# Nanobody designs against ATP synthase epsilon chain

The target is the ATP synthase epsilon chain from Proteiniclasticum sp. QWL-01.

Target sequence: MHLKIVTMEQTLWDEEILSIQAESPTGQFVILSHHAPLIAMTIPSPTVLTLADRQKKILYTGDGILRVLNNEVIFITDQAEWKEALDATGIRAQLATVERELTSPGAPTHLKEEKIRLTAQLKTALLPE

Starting nanobody, numbered sequentially along its chain: QVQLVETGGGLVQPGGSLKLSCAASGSISGILIYGWYRQAPGKQRELVATMAFDGSTDSEDSVKGRFTISRDNAKNTVYLQMNSLKPEDTAVYYCNAIKFSRGGTSYWGQGTQVTVSS

The two are predicted to dock like this:
């Protein structure tokens, strides 16, 4: 099936795949060829592509929508980064800082959002290939 | 906040045509995808056609080649041109729009009835 992954700024993927694994608020899901029509909301999480040769490509994707129609998939997300571009050590340090600041009562909402993003990016960076 | 109003439904004979309109108003900047859905009595709502923010379109196999989604940016209106209508196309047609948010924010119109019968 054909997959396109886009942000408002760039196209990250526009090629054939065997499957895509993503995460919605209700859990992880997998799209295979000839899947029924679907629009799914996605949350910050690892996204896993399986290619025709069975190799995997792994990226972080933020909030988004994933549309399946007519054996074509478009994944529109606010942020995307390939696993190889993620700095796990730097992400761990940033996450530790954010978690310490969140122990204060009334912590700003942006810190909760940062924790969500950094947690998902770290999970993505650490997934085995 | 986004408001969606569908118009253009009605009664049509098999083989006929209708053009549905979905007028969008309110905070319409940042809509990522428009969708047309339909729901026949006693059935689940099903996705018919979509238009993404980059202008890409697609339609469900049973309507491909017969239904075309389009947009007039000056009027903030999305259309569904329906040709070669069949009795199985009889349904309430709904317009949908989605903006980014955690868990997604989905907006729906009230629907417009399309009836295809001889």
């Amino acid at each position: 099936m054909h997959l396109k992954i886009v942000t408002m700024e760039q196209t990250l993927w526009d090629e054939e795949i065997l499957s895509i694994q993503a995460e919605s608020p209700t859990g992880q899901f997998v799209i295979l060829s000839h899947h029924a029509p679907l629009i799914a909301m996605t949350i910050p999480s690892p996204t896993v592509l399986t290619l025709a040769d069975r190799q995997k490509k792994i990226l972080y994707t933020g909030d988004g929508i994933l549309r399946v129609l007519n054996n074509e998939v478009i994944f529109i997300t606010d942020q995307a980064e390939w696993k190889e571009a993620l700095d796990a050590t730097g992400i761990r340090a940033q996450l530790a800082t954010v978690e310490r600041e969140l122990t204060s009562p009334g912590a700003p909402t942006h810190l909760k959002e940062e924790k969500i993003r950094l947690t998902a990016q770290l999970k993505t960076a650490l997934l085995p290939e | 906040q986004v408001q969606l109003v569908e118009t253009g439904g009605g009664l049509v004979q098999p083989g006929g045509s209708l053009k549905l309109s979905c007028a969008a108003s309110g905070s319409i900047s940042g809509i990522l995808i428009y969708g047309w859905y339909r729901q026949a009595p006693g059935k689940q709502r099903e996705l018919v056609a979509t238009m993404a923010f980059d202008g890409s379109t697609d339609s469900e196999d049973s309507v491909k080649g017969r239904f075309t989604i389009s947009r007039d940016n000056a009027k903030n209106t999305v259309y569904l041109q329906m040709n070669s209508l069949k009795p199985e196309d009889t349904a309430v047609y709904y317009c949908n729009a989605i903006k980014f948010s955690r868990g997604g924010t989905s907006y729906w119109g009230q629907g417009t009835q399309v009836t295809v019968s001889s």

All structures and effects on binding described here are computed predictions, not laboratory measurements.

## 1. L32F/A52Q

In the starting binder, Leu32 of CDR1 rests on the target's Ile76, and Ala52 of CDR2 only grazes Ile74 and Ile76. With both replaced, the design ranks about the same, so the starting sequence stays.

Phe32 extends to the target's Met8 and Ile65, and Gln52 lies against Ile76. However, the binder's Asp54 loses its salt bridge to target Lys4, and some packing elsewhere is lost too. The gains and losses may cancel.

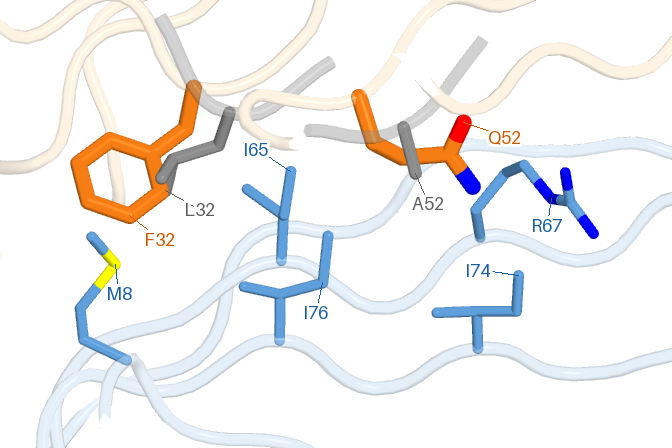
L32F/A52Q near target Met8, Ile65 and Ile76, with old side chains in gray, new ones in orange and target residues in blue. Each close-up shows one of several predicted models, with close polar atoms joined by dashes; some don't hold up in repeat predictions, and the text doesn't count them.

## 2. G104L

Gly104 in CDR3 has no side chain and makes only slight contact with the target's Met41. Leucine here is predicted to improve binding, and this becomes the best design so far.

Leu104 packs against target Met41, Gly64 and Ile65. It probably covers a nonpolar patch that glycine leaves open, outweighing some packing given up by the binder's Ile98 and Phe100.

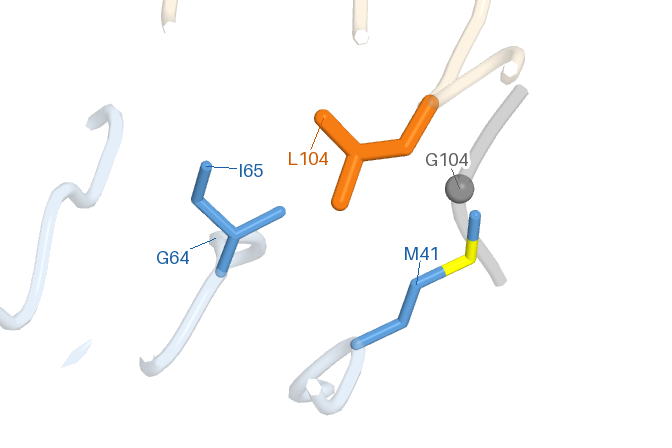
G104L with target Met41, Gly64 and Ile65.

## 3. D58H

Asp58 in CDR2 forms a salt bridge with the target's Arg67 but also sits near the like charge of Glu72. The histidine design ranks far worse and is dropped.

No reliable binding pose emerges, so there are no new contacts to interpret. A ring may be too bulky for this spot, or a poorer partner for Arg67.

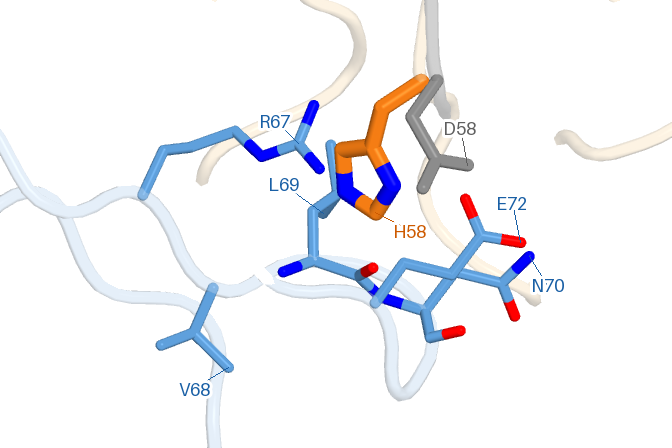
D58H laid onto the earlier design's pose, with target Arg67, Leu69 and Glu72.

## 4. S56F

Ser56 in CDR2 lies just within reach of the target's Lys4 and Ile74. Phenylalanine is predicted to impair binding greatly, and serine stays.

Despite its size, Phe56 merely brushes target Arg67, Glu72 and Ile74. A likely explanation is that a large nonpolar ring finds little to pack against among these mostly charged neighbours.

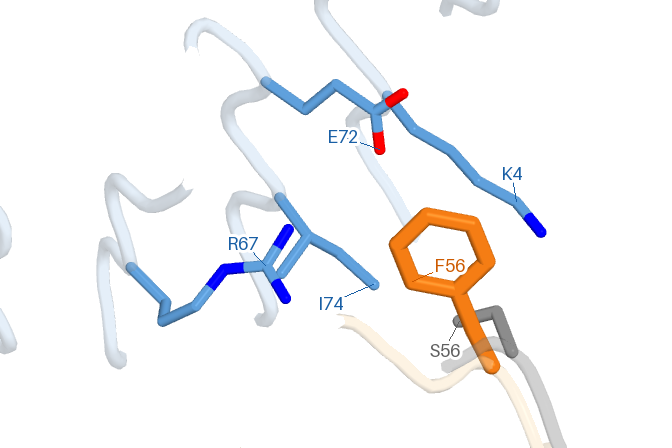
S56F with target Lys4, Arg67, Glu72 and Ile74.

## 5. D58N/F100K

The binder's Asp58 pairs with target Arg67 close to Glu72, while Phe100 in CDR3 lies against the target's Asp63 and Asp78. This design ranks better, and both replacements are carried forward.

Asn58 packs on target Arg67 and Leu69 and hydrogen-bonds to Glu72 and the Leu69 backbone. Lys100 forms a salt bridge with target Asp78. An amide avoids charge repulsion, and lysine complements an acidic neighbour. Either could explain the gain, since they arrive together.

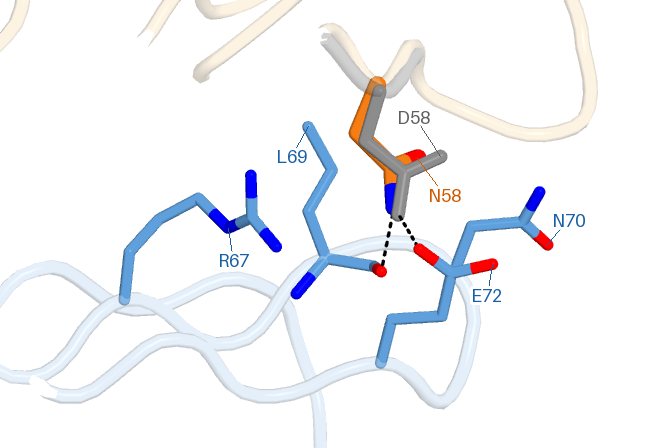
D58N with target Arg67, Leu69, Asn70 and Glu72.

## 6. N58Y/K100G

In the best design so far, Asn58 hydrogen-bonds to the target's Leu69 and Glu72, and Lys100 pairs with its Asp78. Replacing both gives a design that ranks far worse and is set aside.

The complex has no dependable predicted arrangement. Tyrosine may crowd position 58, as histidine perhaps does, but glycine also removes the salt bridge at position 100, so the cause is unresolved.

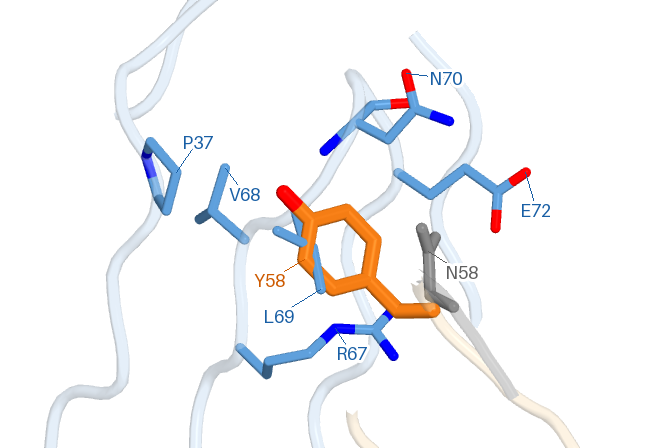
N58Y laid onto the earlier design's pose, with target Arg67, Leu69 and Glu72.

## 7. T50D/I98P

Thr50 in CDR2 packs against the target's Arg67 and hydrogen-bonds to it. Ile98 in CDR3 contacts target Met41 and Ile65. Together the replacements are predicted to impair binding severely, and neither is kept.

Asp50 gains a salt bridge with Arg67, but Pro98 retains only Ile65. The binder's framework residue Leu47 also loses contact with target Pro37 and Ile39. The new charge pair seems unable to offset the lost nonpolar packing, and proline may additionally distort the base of CDR3.

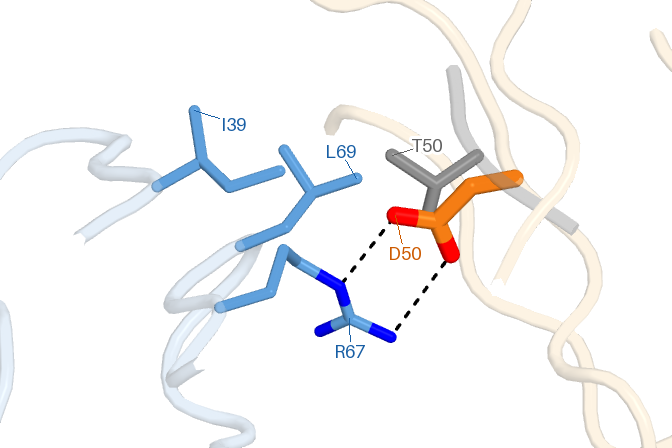
T50D with target Ile39, Arg67 and Leu69.

## 8. I33L

Ile33 in CDR1 sits against the target's Ile65 and Arg67. Leucine leaves predicted binding essentially unchanged, so isoleucine stays.

Leu33 touches the same residues. The site appears to accept either branching pattern in a nonpolar side chain of this size.

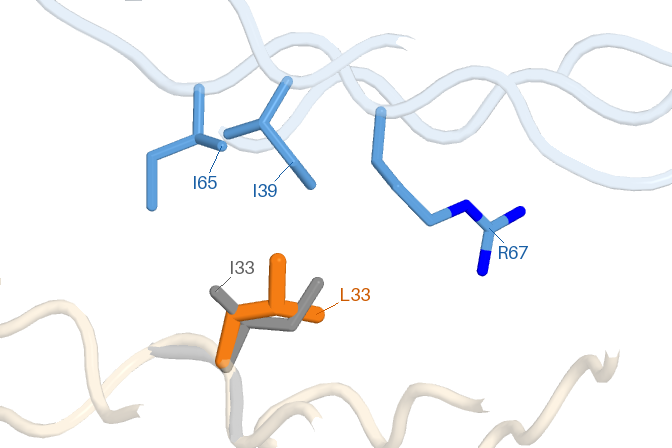
I33L with target Ile39, Ile65 and Arg67.

## 9. T50H

The binder's Thr50, hydrogen-bonded to target Arg67, is now replaced alone. The design ranks far worse and is not kept.

His50 preserves both the hydrogen bond and the packing on Arg67. Yet the binder's Leu47 again loses target Pro37 and Ile39 and contacts Arg67 instead. Since both replacements at position 50 come with this shift, threonine's compact, neutral shape may be what lets the neighbouring framework settle.

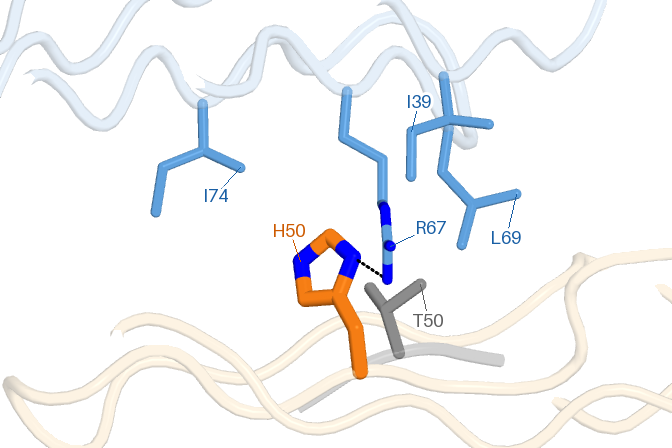
T50H with target Ile39, Arg67, Leu69 and Ile74.

## 10. S56D/G103R

The binder's Ser56 only skims target Ile74, and Gly103 in CDR3 has no persistent contact with the target. The pair of replacements is predicted to improve binding, making this the best design so far.

Asp56 forms salt bridges with the target's Lys4 and Arg67 and packs on Ile74. A small acid plausibly suits these basic neighbours much better than phenylalanine does. Arg103 still makes no lasting contact, so Asp56 is the likelier contributor, though it is not tested alone.

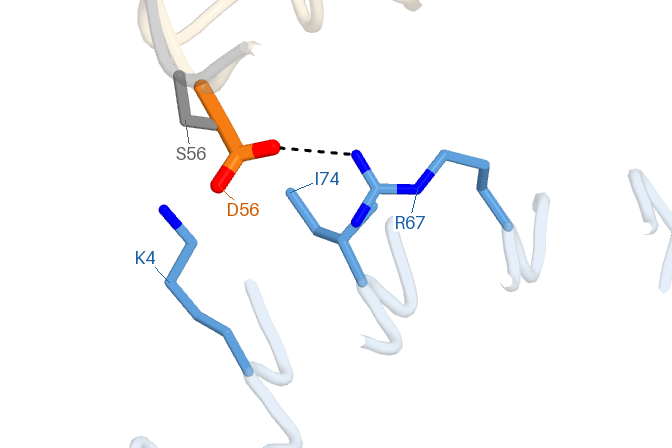
S56D with target Lys4, Arg67 and Ile74.

## 11. S59G/L104Y

Ser59 in CDR2 lightly touches the target's Leu69 and Asn70, while the binder's Leu104 covers Met41, Gly64 and Ile65. This design ranks worse, and both replacements are dropped.

Tyr104 keeps leucine's partners, reaches target Asp63 and hydrogen-bonds to the backbone of Asp63 and Gly64. Gly59 stays as peripheral as serine. These contacts do not explain the decline, which could come from a more flexible CDR2 or from the cost of accommodating tyrosine's hydroxyl.

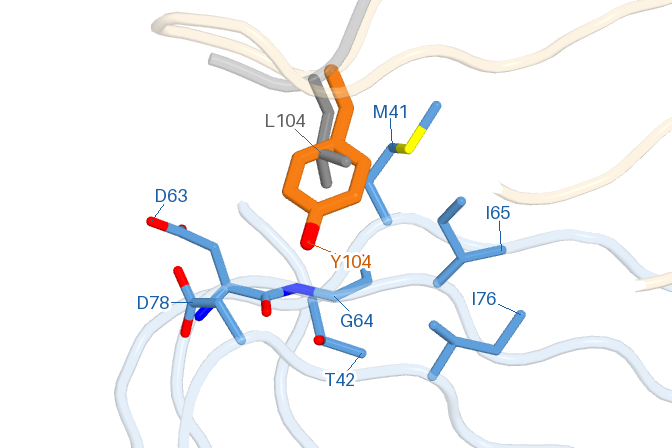
L104Y with target Met41, Asp63, Gly64 and Ile65.

## 12. D54L/D56N

Both of these CDR2 aspartates form salt bridges with the target's Lys4, and Asp56 also pairs with Arg67. Replacing them is predicted to impair binding sharply, so both stay.

Leu54 makes no stable contact, and Asn56 keeps only the packing on target Ile74. Asparagine nearly matches aspartate in shape, which points to lost negative charge as the likely cause. The share of each position is unknown.

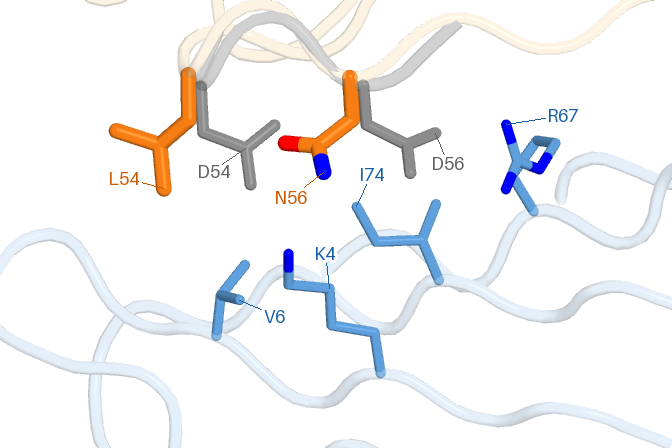
D54L/D56N with target Lys4, Val6, Arg67 and Ile74.

## 13. F53Y/I98T

Phe53 in CDR2 lies on the target's Val6, Met8 and Ile76, and the binder's Ile98 on Met41 and Ile65. The more polar pair ranks worse and is not carried forward.

Tyr53 keeps the ring's packing and adds a hydrogen bond to the backbone of target Thr7. Thr98 loses Met41, as Pro98 does. Poorer coverage of this nonpolar patch is a reasonable explanation, although tyrosine may also carry a cost.

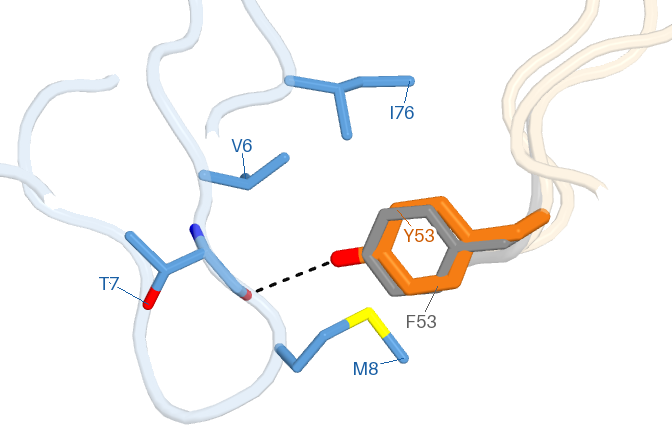
F53Y with target Val6, Thr7, Met8 and Ile76.

## 14. L32M/L104F

The binder's Leu32 now contacts target Ile65 and Ile76, and Leu104 contacts Met41, Gly64 and Ile65. The new design ranks about level with the best design so far, which keeps its leucines.

Met32 trades target Ile65 for Met8, while Phe104 adds Asp63 to leucine's partners. Both sites seem to tolerate other nonpolar shapes. This also suggests that a ring at position 104 is not by itself the problem in design 11.

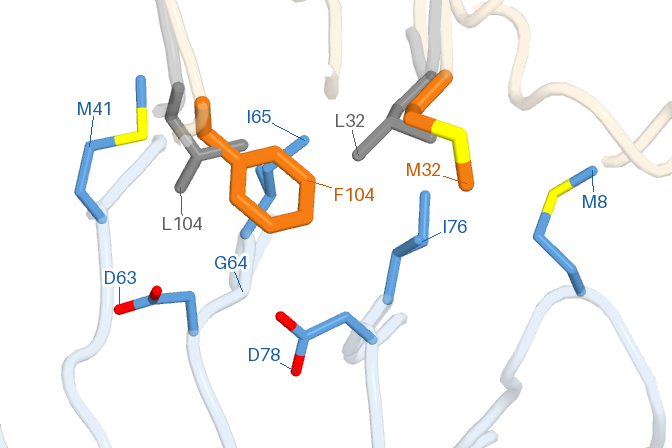
L32M/L104F with target Met8, Met41, Asp63, Ile65 and Ile76.

## 15. L32N/N58L

The binder's Leu32 rests on target Ile65 and Ile76, while Asn58 hydrogen-bonds to Glu72 and the Leu69 backbone. Exchanging the residue types is predicted to impair binding, and the exchange is dropped.

Asn32 keeps the same neighbours but places a polar amide against isoleucines. Leu58 packs on target Arg67, Leu69 and Glu72 without hydrogen-bonding. Either mismatch could be responsible, and new hydrogen bonds from the binder's Ser59 and Asp61 to target Asn70 apparently do not compensate.

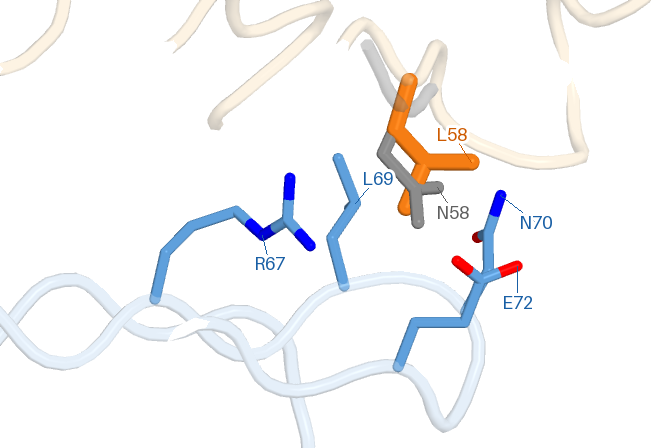
N58L with target Arg67, Leu69, Asn70 and Glu72.

## 16. N58D

The binder's Asn58, with its hydrogen bonds to target Leu69 and Glu72, reverts to the starting aspartate. Predicted binding is about the same, and asparagine is retained.

Asp58 regains the salt bridge with target Arg67, along with the unfavourable proximity to Glu72. That seems an even trade for the amide's hydrogen bonds. It also hints that Lys100 drives the gain in design 5, though the binder has since acquired Asp56 and Arg103.

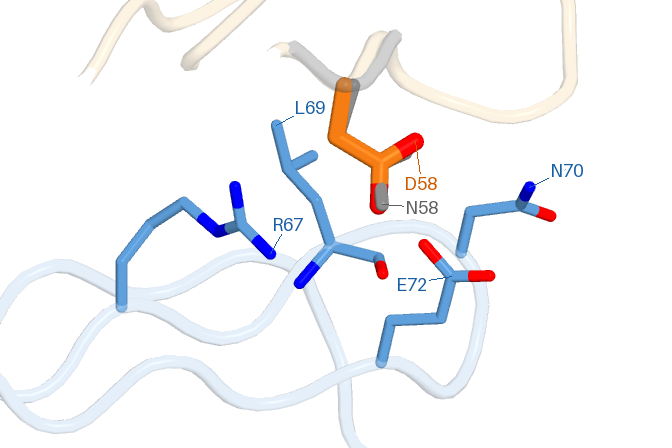
N58D with target Arg67, Leu69, Asn70 and Glu72.

## Overall best design

Design 10 is the best overall, carrying S56D/D58N/F100K/G103R/G104L. It ranks far better than the starting nanobody, and its interface is predicted with confidence.

Final sequence: QVQLVETGGGLVQPGGSLKLSCAASGSISGILIYGWYRQAPGKQRELVATMAFDGDTNSEDSVKGRFTISRDNAKNTVYLQMNSLKPEDTAVYYCNAIKKSRRLTSYWGQGTQVTVSS

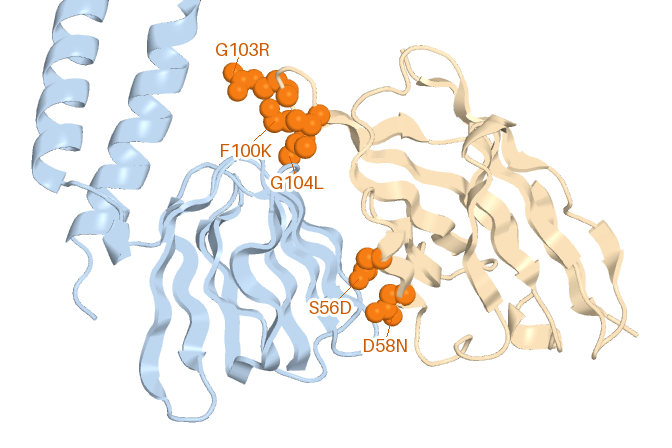
The whole final complex, with the target in pale blue, the binder in pale orange and side chains that differ from the start as orange spheres.

## What this target wants from a binder

The predictions favor nonpolar side chains over the target's hydrophobic strand surface. The binder's Ile98 and Leu104 cover Met41 and Ile65, and filling position 104 is the only gain traced to a single replacement. Leu32, Ile33 and Phe53 extend the coverage across target Ile65, Ile76, Val6 and Met8, while framework Leu47 covers Pro37, Ile39 and Leu69. Similar nonpolar residues appear acceptable at binder positions 32, 33 and 104.

Around this surface, they favor complementary charges: aspartates at binder positions 54 and 56 for the target's Lys4 and Arg67, and lysine at 100 for its Asp78. Near target Arg67, compact polar residues fare best, with threonine at binder position 50 and asparagine or aspartate at 58.

The predictions argue against rings at binder positions 50, 56 and 58, and against removing the acidic pair at 54 and 56. Polar residues at 32 or 98 and proline at 98 also look unfavourable, though they appear only alongside other replacements. An added hydrogen bond or salt bridge does not ensure better predicted binding, especially when nonpolar packing is lost with it.